# Mutating a minibinder against an rRNA methyltransferase

The target was 23S rRNA (pseudouridine1915-N3)-methyltransferase from the DPANN group.

Target sequence: MKVRVFCVGRLKEEFYREACAEYVKRLNRVEVIELRDSTPEGEAEEILKRLKDDFLVVLDETGEEKTSEGFAQFIGGRSGGITFVIGGPDGTSDKLKKRANLMMSMSKMTFPHELARLVLLEQVYRAQMINQNRKYHR

Starting binder: DDDDDDDDDDDDDEELRRLLRRAILKQLRKGMSRDRPLSPREIRAFRQEMEFYFGDGGDEEDEELYEEAEALLDAAAR

Folding the sequences together gives this model.
């Protein structure tokens, strides 16, 4: 099963770049795609052109929270690909939100997009470990 | 060369958790100096996330990071 993560913008701080790279190295079948900063609508069109048959998850603070086990079941239960979107500072367009199959929240706290990317990657890694019955200290 | 030698997966997992813990702490420090203060509900939610990611296990450095994060959250609650 393949996971894609569309992220608007680049990681500005080297610490985030290094941390995200370490998770990506250990993740199975996960691709992170950085989109150029543009308008939320232009970003949405780029994502939707590339979405294909993937299940679309838009990260938003108003979205559904999942437990680690619930997230692992979500990831493992999909037979097709999953595409996550982390919007930039201007957020995601209404067009993208309406197309989303799931609006998801990682925390009630609003994370800046750099931390949101890192946390999502960790959550995917944790889900893969749960689905493989591997310990990840918890 | 043997840079591709398999390492113990448990050690790699600990390194990943340390990276995440440092990133969370770094962001919390930045958030403490930003315009919008955390609400009590956000602070409680963040404490739950910190416990999930930091946990009680780990080495002394992880405990120091956890204590610093708790102190920052306590300050934000005022």

All structures and binding effects described here were predicted by computer rather than measured in a laboratory.

## Mutant 1

Gln27Arg, in the binder's first helix, gave a poorer predicted binder. Neither version could be placed reliably on the target, so contacts offered no explanation. The starting sequence remained the working design.

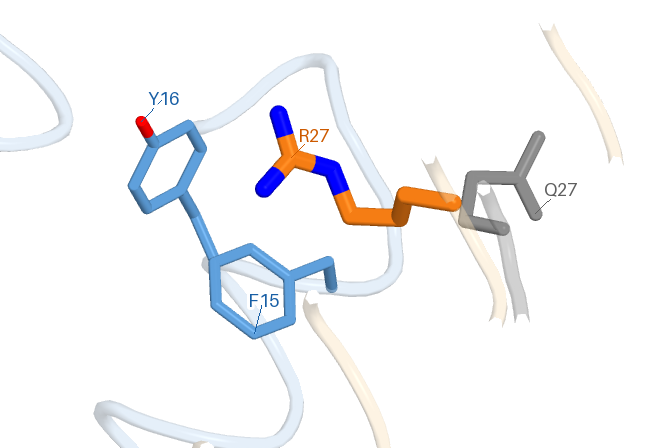
Gln27Arg near target Phe15 and Tyr16, with the old binder overlaid on the new pose (old side chain gray, new orange, target residues blue). Dashes in these pictures mark polar contacts in a single prediction; the text follows the consensus of the predictions, so the two can differ.

## Mutant 2

Phe52Glu + Tyr53Phe, in the second helix, left predicted affinity about the same and was not kept. The binding mode was still uncertain, so this said little about either position.

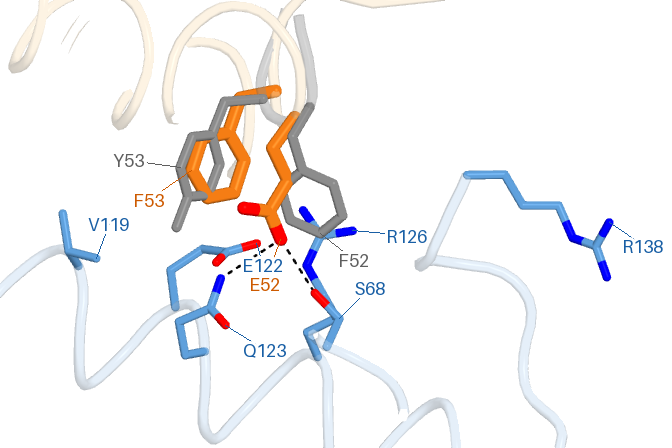
Phe52Glu + Tyr53Phe near target Ser68, Glu122, Gln123 and Arg126.

## Mutant 3

Arg17Leu + Phe52Tyr was expected to enhance affinity and became the working design. A defined binding mode emerged: Leu17 in the first helix lay against target Tyr136 and His137, while Tyr52 hydrogen-bonded to target Ser68 and Arg126. Leucine offered a nonpolar surface to the two rings, and tyrosine supplied a hydroxyl that phenylalanine lacks. Either mutation, or both, could have been responsible.

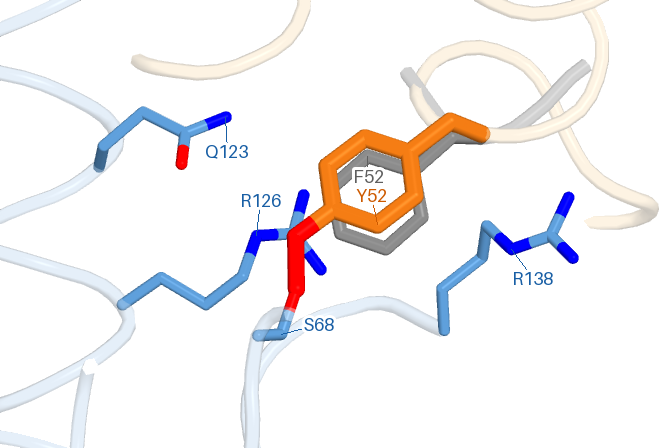
Phe52Tyr with target Ser68, Gln123, Arg126 and Arg138.

## Mutant 4

Ala45Ser made no appreciable difference to the modelled interaction and was dropped. On the second helix, alanine had rested against target Met109, whereas serine only grazed Ser107 and Lys108 in the same target loop, apparently finding no use for its hydroxyl.

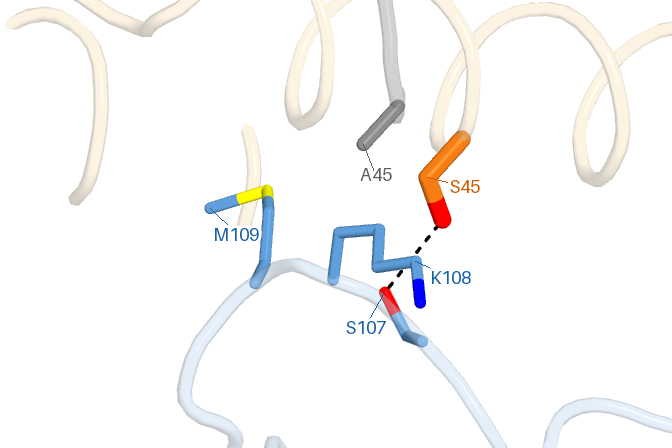
Ala45Ser beside target Ser107, Lys108 and Met109.

## Mutant 5

With Leu20Ala, predicted affinity increased, and the mutation was carried forward. This first-helix leucine had sat against target Leu118, Val119 and Glu122, while alanine scarcely reached target Tyr23. Elsewhere, binder Lys26 gained contact with target Tyr16, and binder Tyr52 lost its packing against target Ser68. The smaller residue may have let the helix settle differently, but the contacts did not clearly explain the gain.

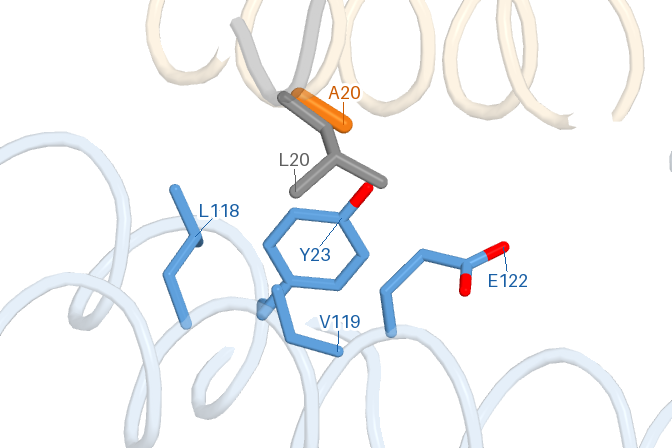
Leu20Ala among target Tyr23, Leu118, Val119 and Glu122.

## Mutant 6

Asp12Glu + Tyr53Phe was computed to be roughly neutral, leaving the working design unchanged. Both mutations preserved an existing role: Glu12 kept the salt bridge to target Arg26, and Phe53 still leaned on target Glu122. Contacts gained and lost along the first helix may have offset one another.

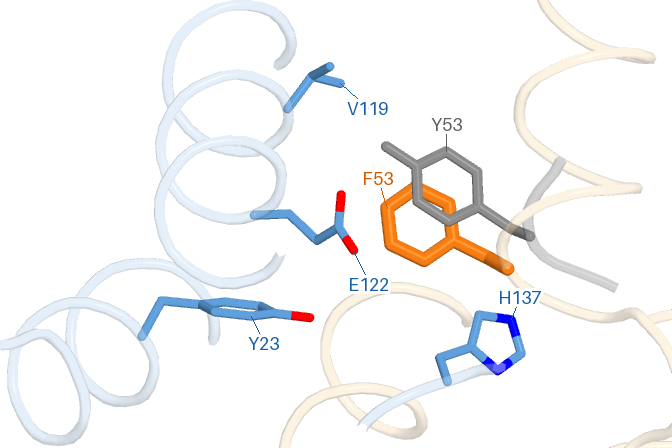
Tyr53Phe with target Tyr23, Val119, Glu122 and His137.

## Mutant 7

Predicted affinity hardly moved with Asp2Asn + Lys26Met, which was set aside. Position 2, in a loop, had no lasting target contact. Met26 gave up lysine's salt bridge to target Glu13 but stayed against target Phe15 and Tyr16, suggesting that the charge at this position was dispensable.

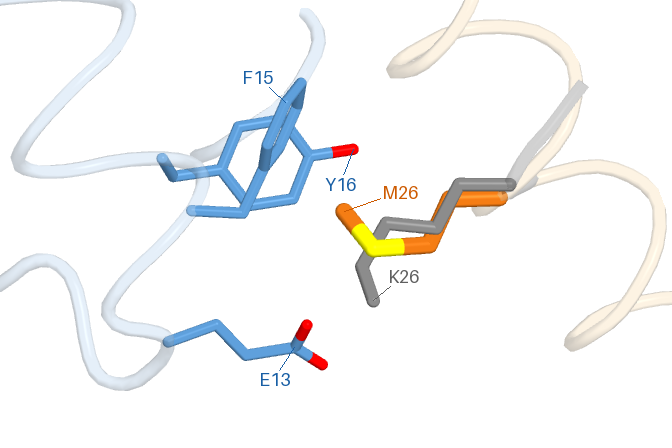
Lys26Met beside target Glu13, Phe15 and Tyr16.

## Mutant 8

Asp12Glu + Arg44Ala produced a better predicted binder, and both mutations were kept. The salt bridge from position 12 to target Arg26 persisted, and neither residue at 44 steadily engaged the target, so the contacts did not explain the result. Asp12Glu had also appeared in a neutral pair, which hinted at a role for Arg44Ala without isolating it.

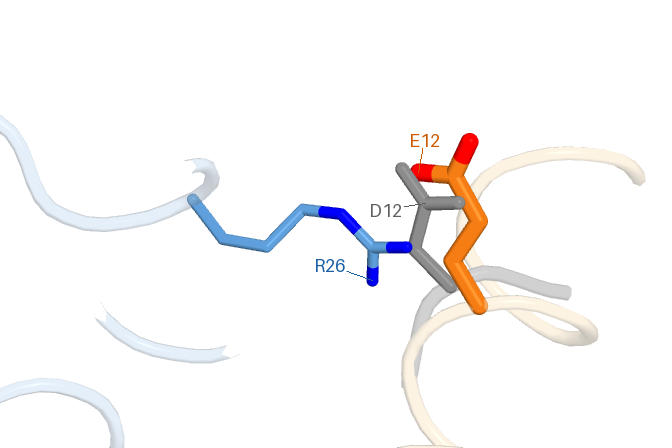
Asp12Glu next to target Arg26.

## Mutant 9

The modelled interaction got stronger with Asp9Glu + Ala20Leu + Glu49Leu, the next working design. Glu9 retained the salt bridge to target Arg134, and the restored Leu20 fitted against target Tyr23, Leu118 and Glu122. Leu49, on the second helix, kept contact with target Phe111 and added Leu115.

Replacing a carboxylate beside those hydrophobic residues was a plausible benefit, though the three effects could not be separated. Since alanine had earlier been favored at position 20, leucine's return was not necessarily helpful in itself.

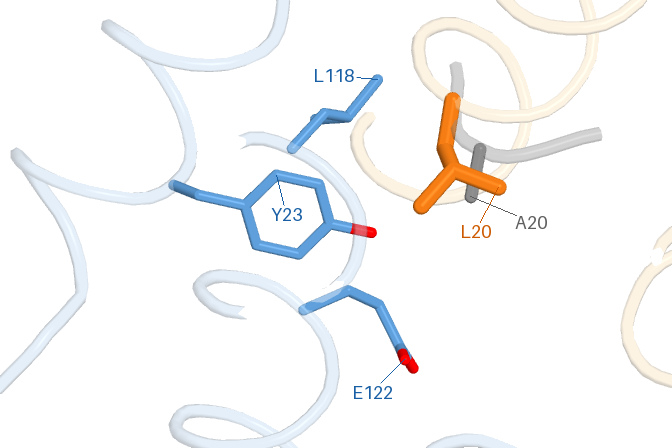
Ala20Leu with target Tyr23, Leu118 and Glu122.

## Mutant 10

Leu16Gln + Gln27Met + Tyr53His was expected to reduce affinity greatly and was rejected. The binder no longer had a reliable placement. Previously, Leu16 had nestled among target Glu22, Tyr23, Arg26 and Tyr125, Gln27 had hydrogen-bonded to target Tyr16, and Tyr53 to target Glu122 and Gln123. With three attachment points altered together, no single mutation could be blamed.

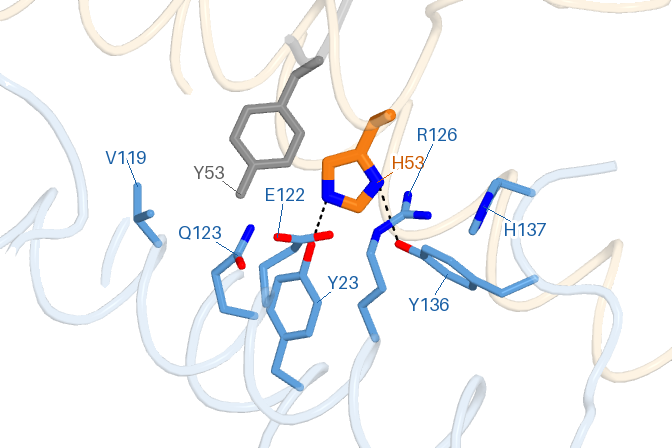
Tyr53His amid target residues including Val119, Glu122, Gln123 and Arg126.

## Mutant 11

Ala45Gly + Gly55Val was computed to be favorable and joined the working design. Ala45 had by now been resting on target Phe111, whereas glycine only brushed that residue and Met109. Loop position 55 made no persistent target contact before or after. Nothing in these contacts accounted for the improvement.

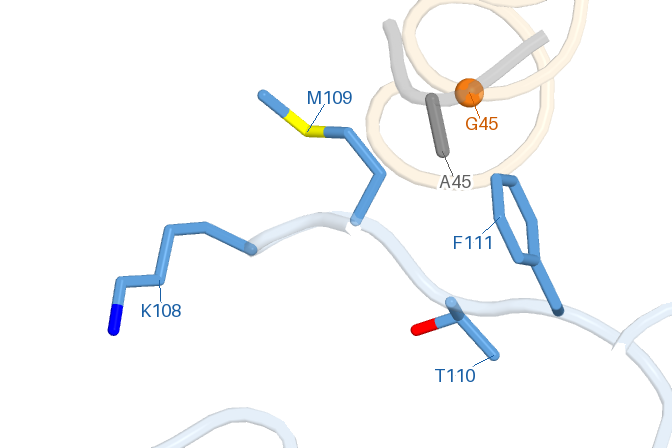
Ala45Gly beside target Lys108, Met109, Thr110 and Phe111.

## Mutant 12

Asp10Glu + Asp56Glu left the modelled interaction essentially unchanged and was not adopted. Both mutations preserved the charge, and neither site, one in the first helix and one in a loop, steadily touched the target.

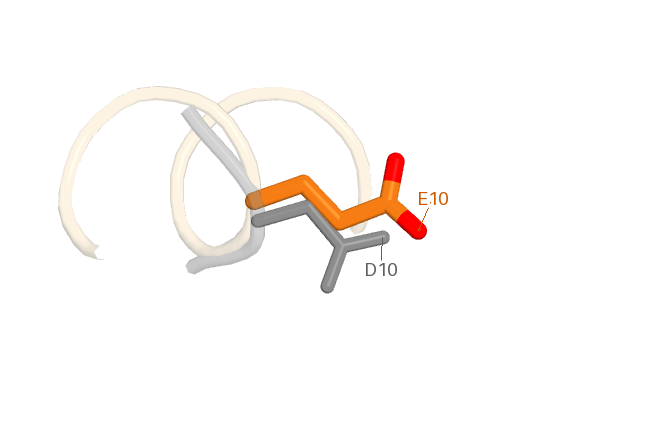
Asp10Glu, with no target residue near enough to draw.

## Mutant 13

Gln27Leu sharply decreased predicted affinity and was discarded. Glutamine had hydrogen-bonded to target Tyr16 and lain against Tyr16 and Pro112. Leucine bonded to Tyr16 only through the backbone and traded Pro112 for target Glu114 and Leu115. Meanwhile, binder Leu20 lost target Tyr23, and binder Leu49 lost target Leu115.

This single mutation suggested that the glutamine amide helped position the helix in a way that extra hydrophobic surface could not.

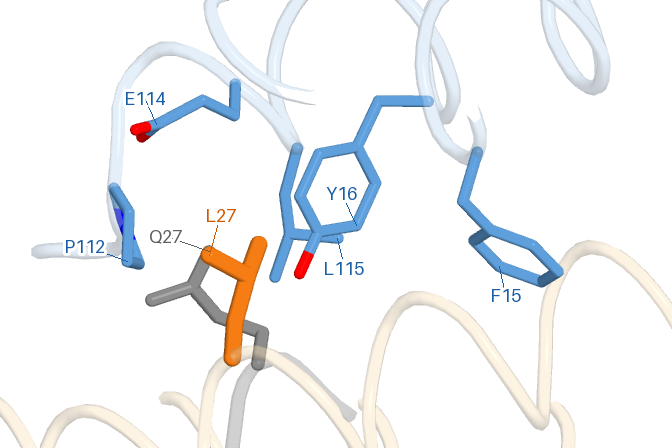
Gln27Leu with target Tyr16, Pro112, Glu114 and Leu115.

## Mutant 14

Leu16Phe + Ala44Ile made a poorer predicted binder, so the working design stood. Phe16 retained target Glu22, Tyr23 and Arg26 but lost Tyr125, while Ile44 touched target Met109 as alanine had. The flat ring may have fitted less well than branched leucine, although a cost from isoleucine could not be excluded.

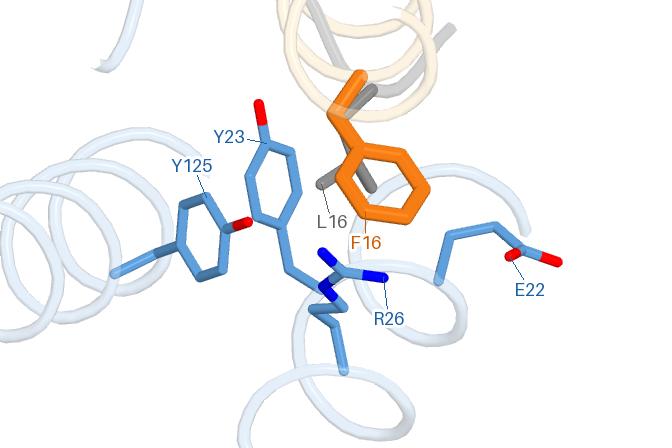
Leu16Phe among target Glu22, Tyr23, Arg26 and Tyr125.

## Mutant 15

Ala23Thr + Lys26Gly + Leu49Val weakened the modelled interaction and was not kept. Thr23 added target Phe15, Ala19 and Leu118 to alanine's contact with Tyr16. However, Gly26 hardly reached target Phe15, and the shorter Val49 lost target Leu115. Those losses may have outweighed the gains, and all three new residues are also less inclined to form helices than those they replaced.

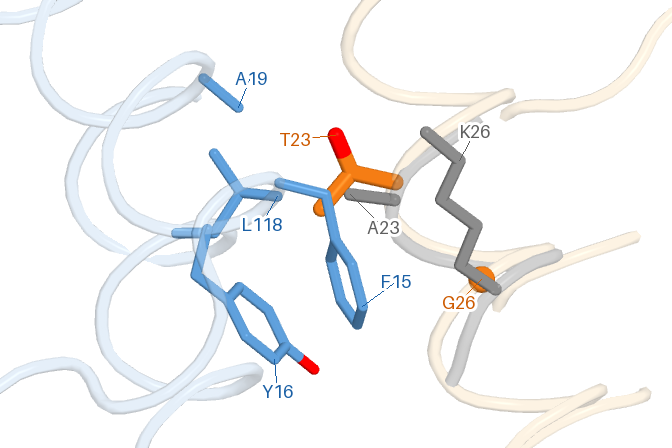
Ala23Thr + Lys26Gly near target Phe15, Tyr16, Ala19 and Leu118.

## Mutant 16

Leu17Tyr + Leu19Tyr was computed to be strongly unfavorable and was dropped. Both tyrosines kept the leucines' partners and added hydrogen bonds, Tyr17 to target Arg126 and Tyr19 to target Glu18. Yet binder Asp13, Ala44 and Leu49 lost their packing against target Tyr125, Met109 and Leu115, respectively. The larger rings seemed to gain local bonds at the expense of the wider fit.

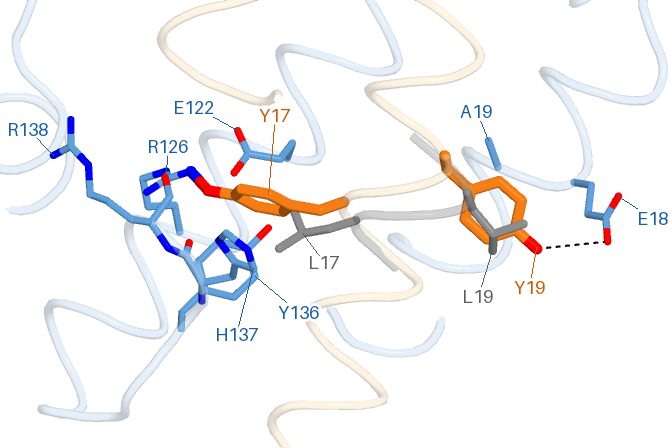
Leu17Tyr + Leu19Tyr with target Glu18, Ala19, Arg126, Tyr136 and His137.

## Mutant 17

Asp13Leu + Leu16Tyr + Gly45Tyr gave a far poorer predicted binder and was rejected. Leu13 could form neither aspartate's salt bridge to target Arg134 nor its hydrogen bond to target Tyr125. The binder shifted, with Tyr16 leaving target Tyr23, Arg26 and Tyr125 for Glu18 and Ala19. Tyr45 gained a hydrogen bond to the backbone of target Met106, but lost polar anchoring and added bulk probably counted for more.

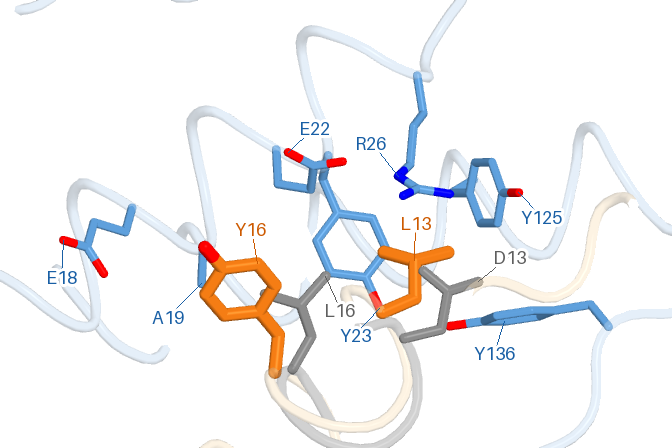
Asp13Leu + Leu16Tyr near target Glu18, Tyr23, Arg26 and Tyr125, with the old binder overlaid on the new pose.

## Mutant 18

With Glu14Gln + Leu49Lys, predicted affinity decreased steeply, and neither mutation was retained. Position 14 went from no stable contact to a glancing one with target His137. Lys49 stayed on target Phe111 but lost Leu115, and binder Gln48 lost its hydrogen bond to target Ser107. A charge on this hydrophobic patch was the likelier cause, consistent with the improvement in the mutant that removed Glu49.

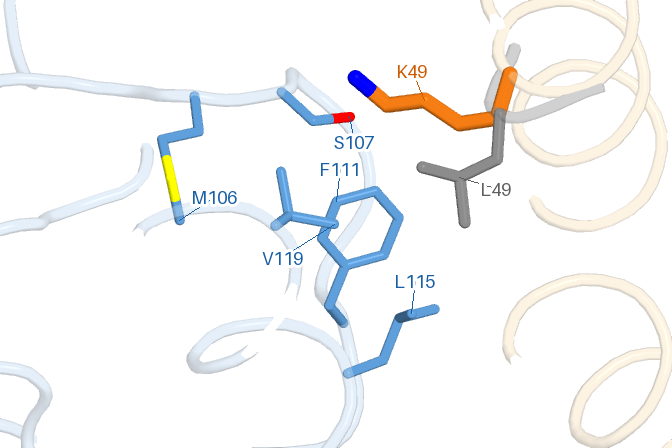
Leu49Lys with target Met106, Ser107, Phe111, Leu115 and Val119.

## Mutant 19

Leu16Tyr + Ala23Asp + Lys26Leu made the modelled interaction much weaker and was discarded. No dependable binding mode remained. Tyrosine may have crowded the Leu16 site, and aspartate put a charge where alanine had met target Tyr16, but the individual effects were unresolved.

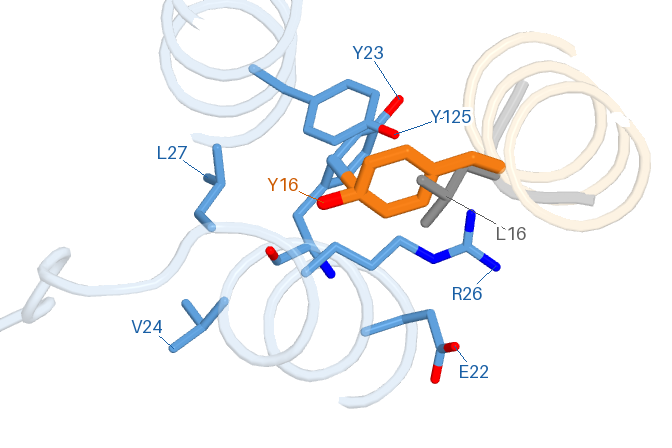
Leu16Tyr near target Glu22, Tyr23, Arg26 and Tyr125.

## What the predictions favored

The best design was mutant 11, a far better predicted binder than the start, with a confidently modelled interface. It carried Asp9Glu + Asp12Glu + Arg17Leu + Arg44Ala + Ala45Gly + Glu49Leu + Phe52Tyr + Gly55Val, with position 20 back at leucine.

Final binder: DDDDDDDDEDDEDEELLRLLRRAILKQLRKGMSRDRPLSPREIAGFRQLMEYYFVDGGDEEDEELYEEAEALLDAAAR

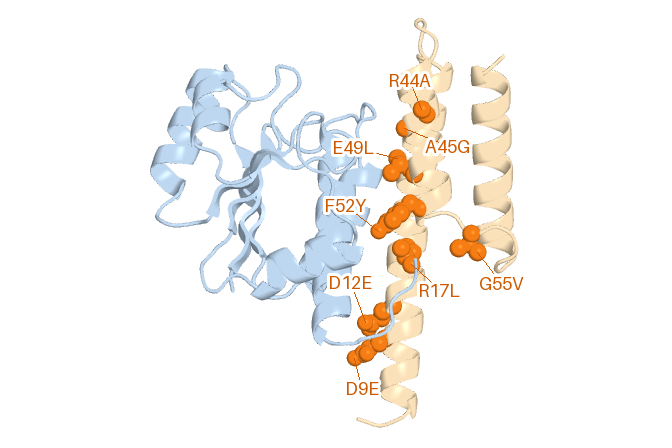
The final complex, with the target pale blue, the binder pale orange and side chains that differ from the start as orange spheres.

On the binder's first helix, the predictions favored an aliphatic middle with polar ends. Leu16, Leu17 and Leu19 covered the target around Tyr23, Tyr136 and Ala19, respectively, while position 20 accepted leucine or alanine. At one end, acidic Glu9 and Asp13 paired with target Arg134. At the other, Gln27 hydrogen-bonded to target Tyr16, and Lys30, which was never varied, paired with target Glu13.

On the second helix, they favored a nonpolar residue at 49 long enough to reach both target Phe111 and Leu115. Tyr52 offered hydrogen bonds to target Ser68, Gln123 and Arg126. Tyr53 bonded to target Glu122 and Gln123, although phenylalanine had been tolerated there in an earlier design. Binder Arg41 and Gln48, both untested, bonded to the target loop at Lys108 and Ser107.

The clearest mutation to avoid was Gln27Leu. With less certainty, because they came in combinations, the predictions also disfavored aromatic residues at 16, 17 and 19, loss of the acid at 13, and a charged or shorter side chain at 49. New local contacts were no guarantee of higher predicted affinity when existing ones were lost elsewhere.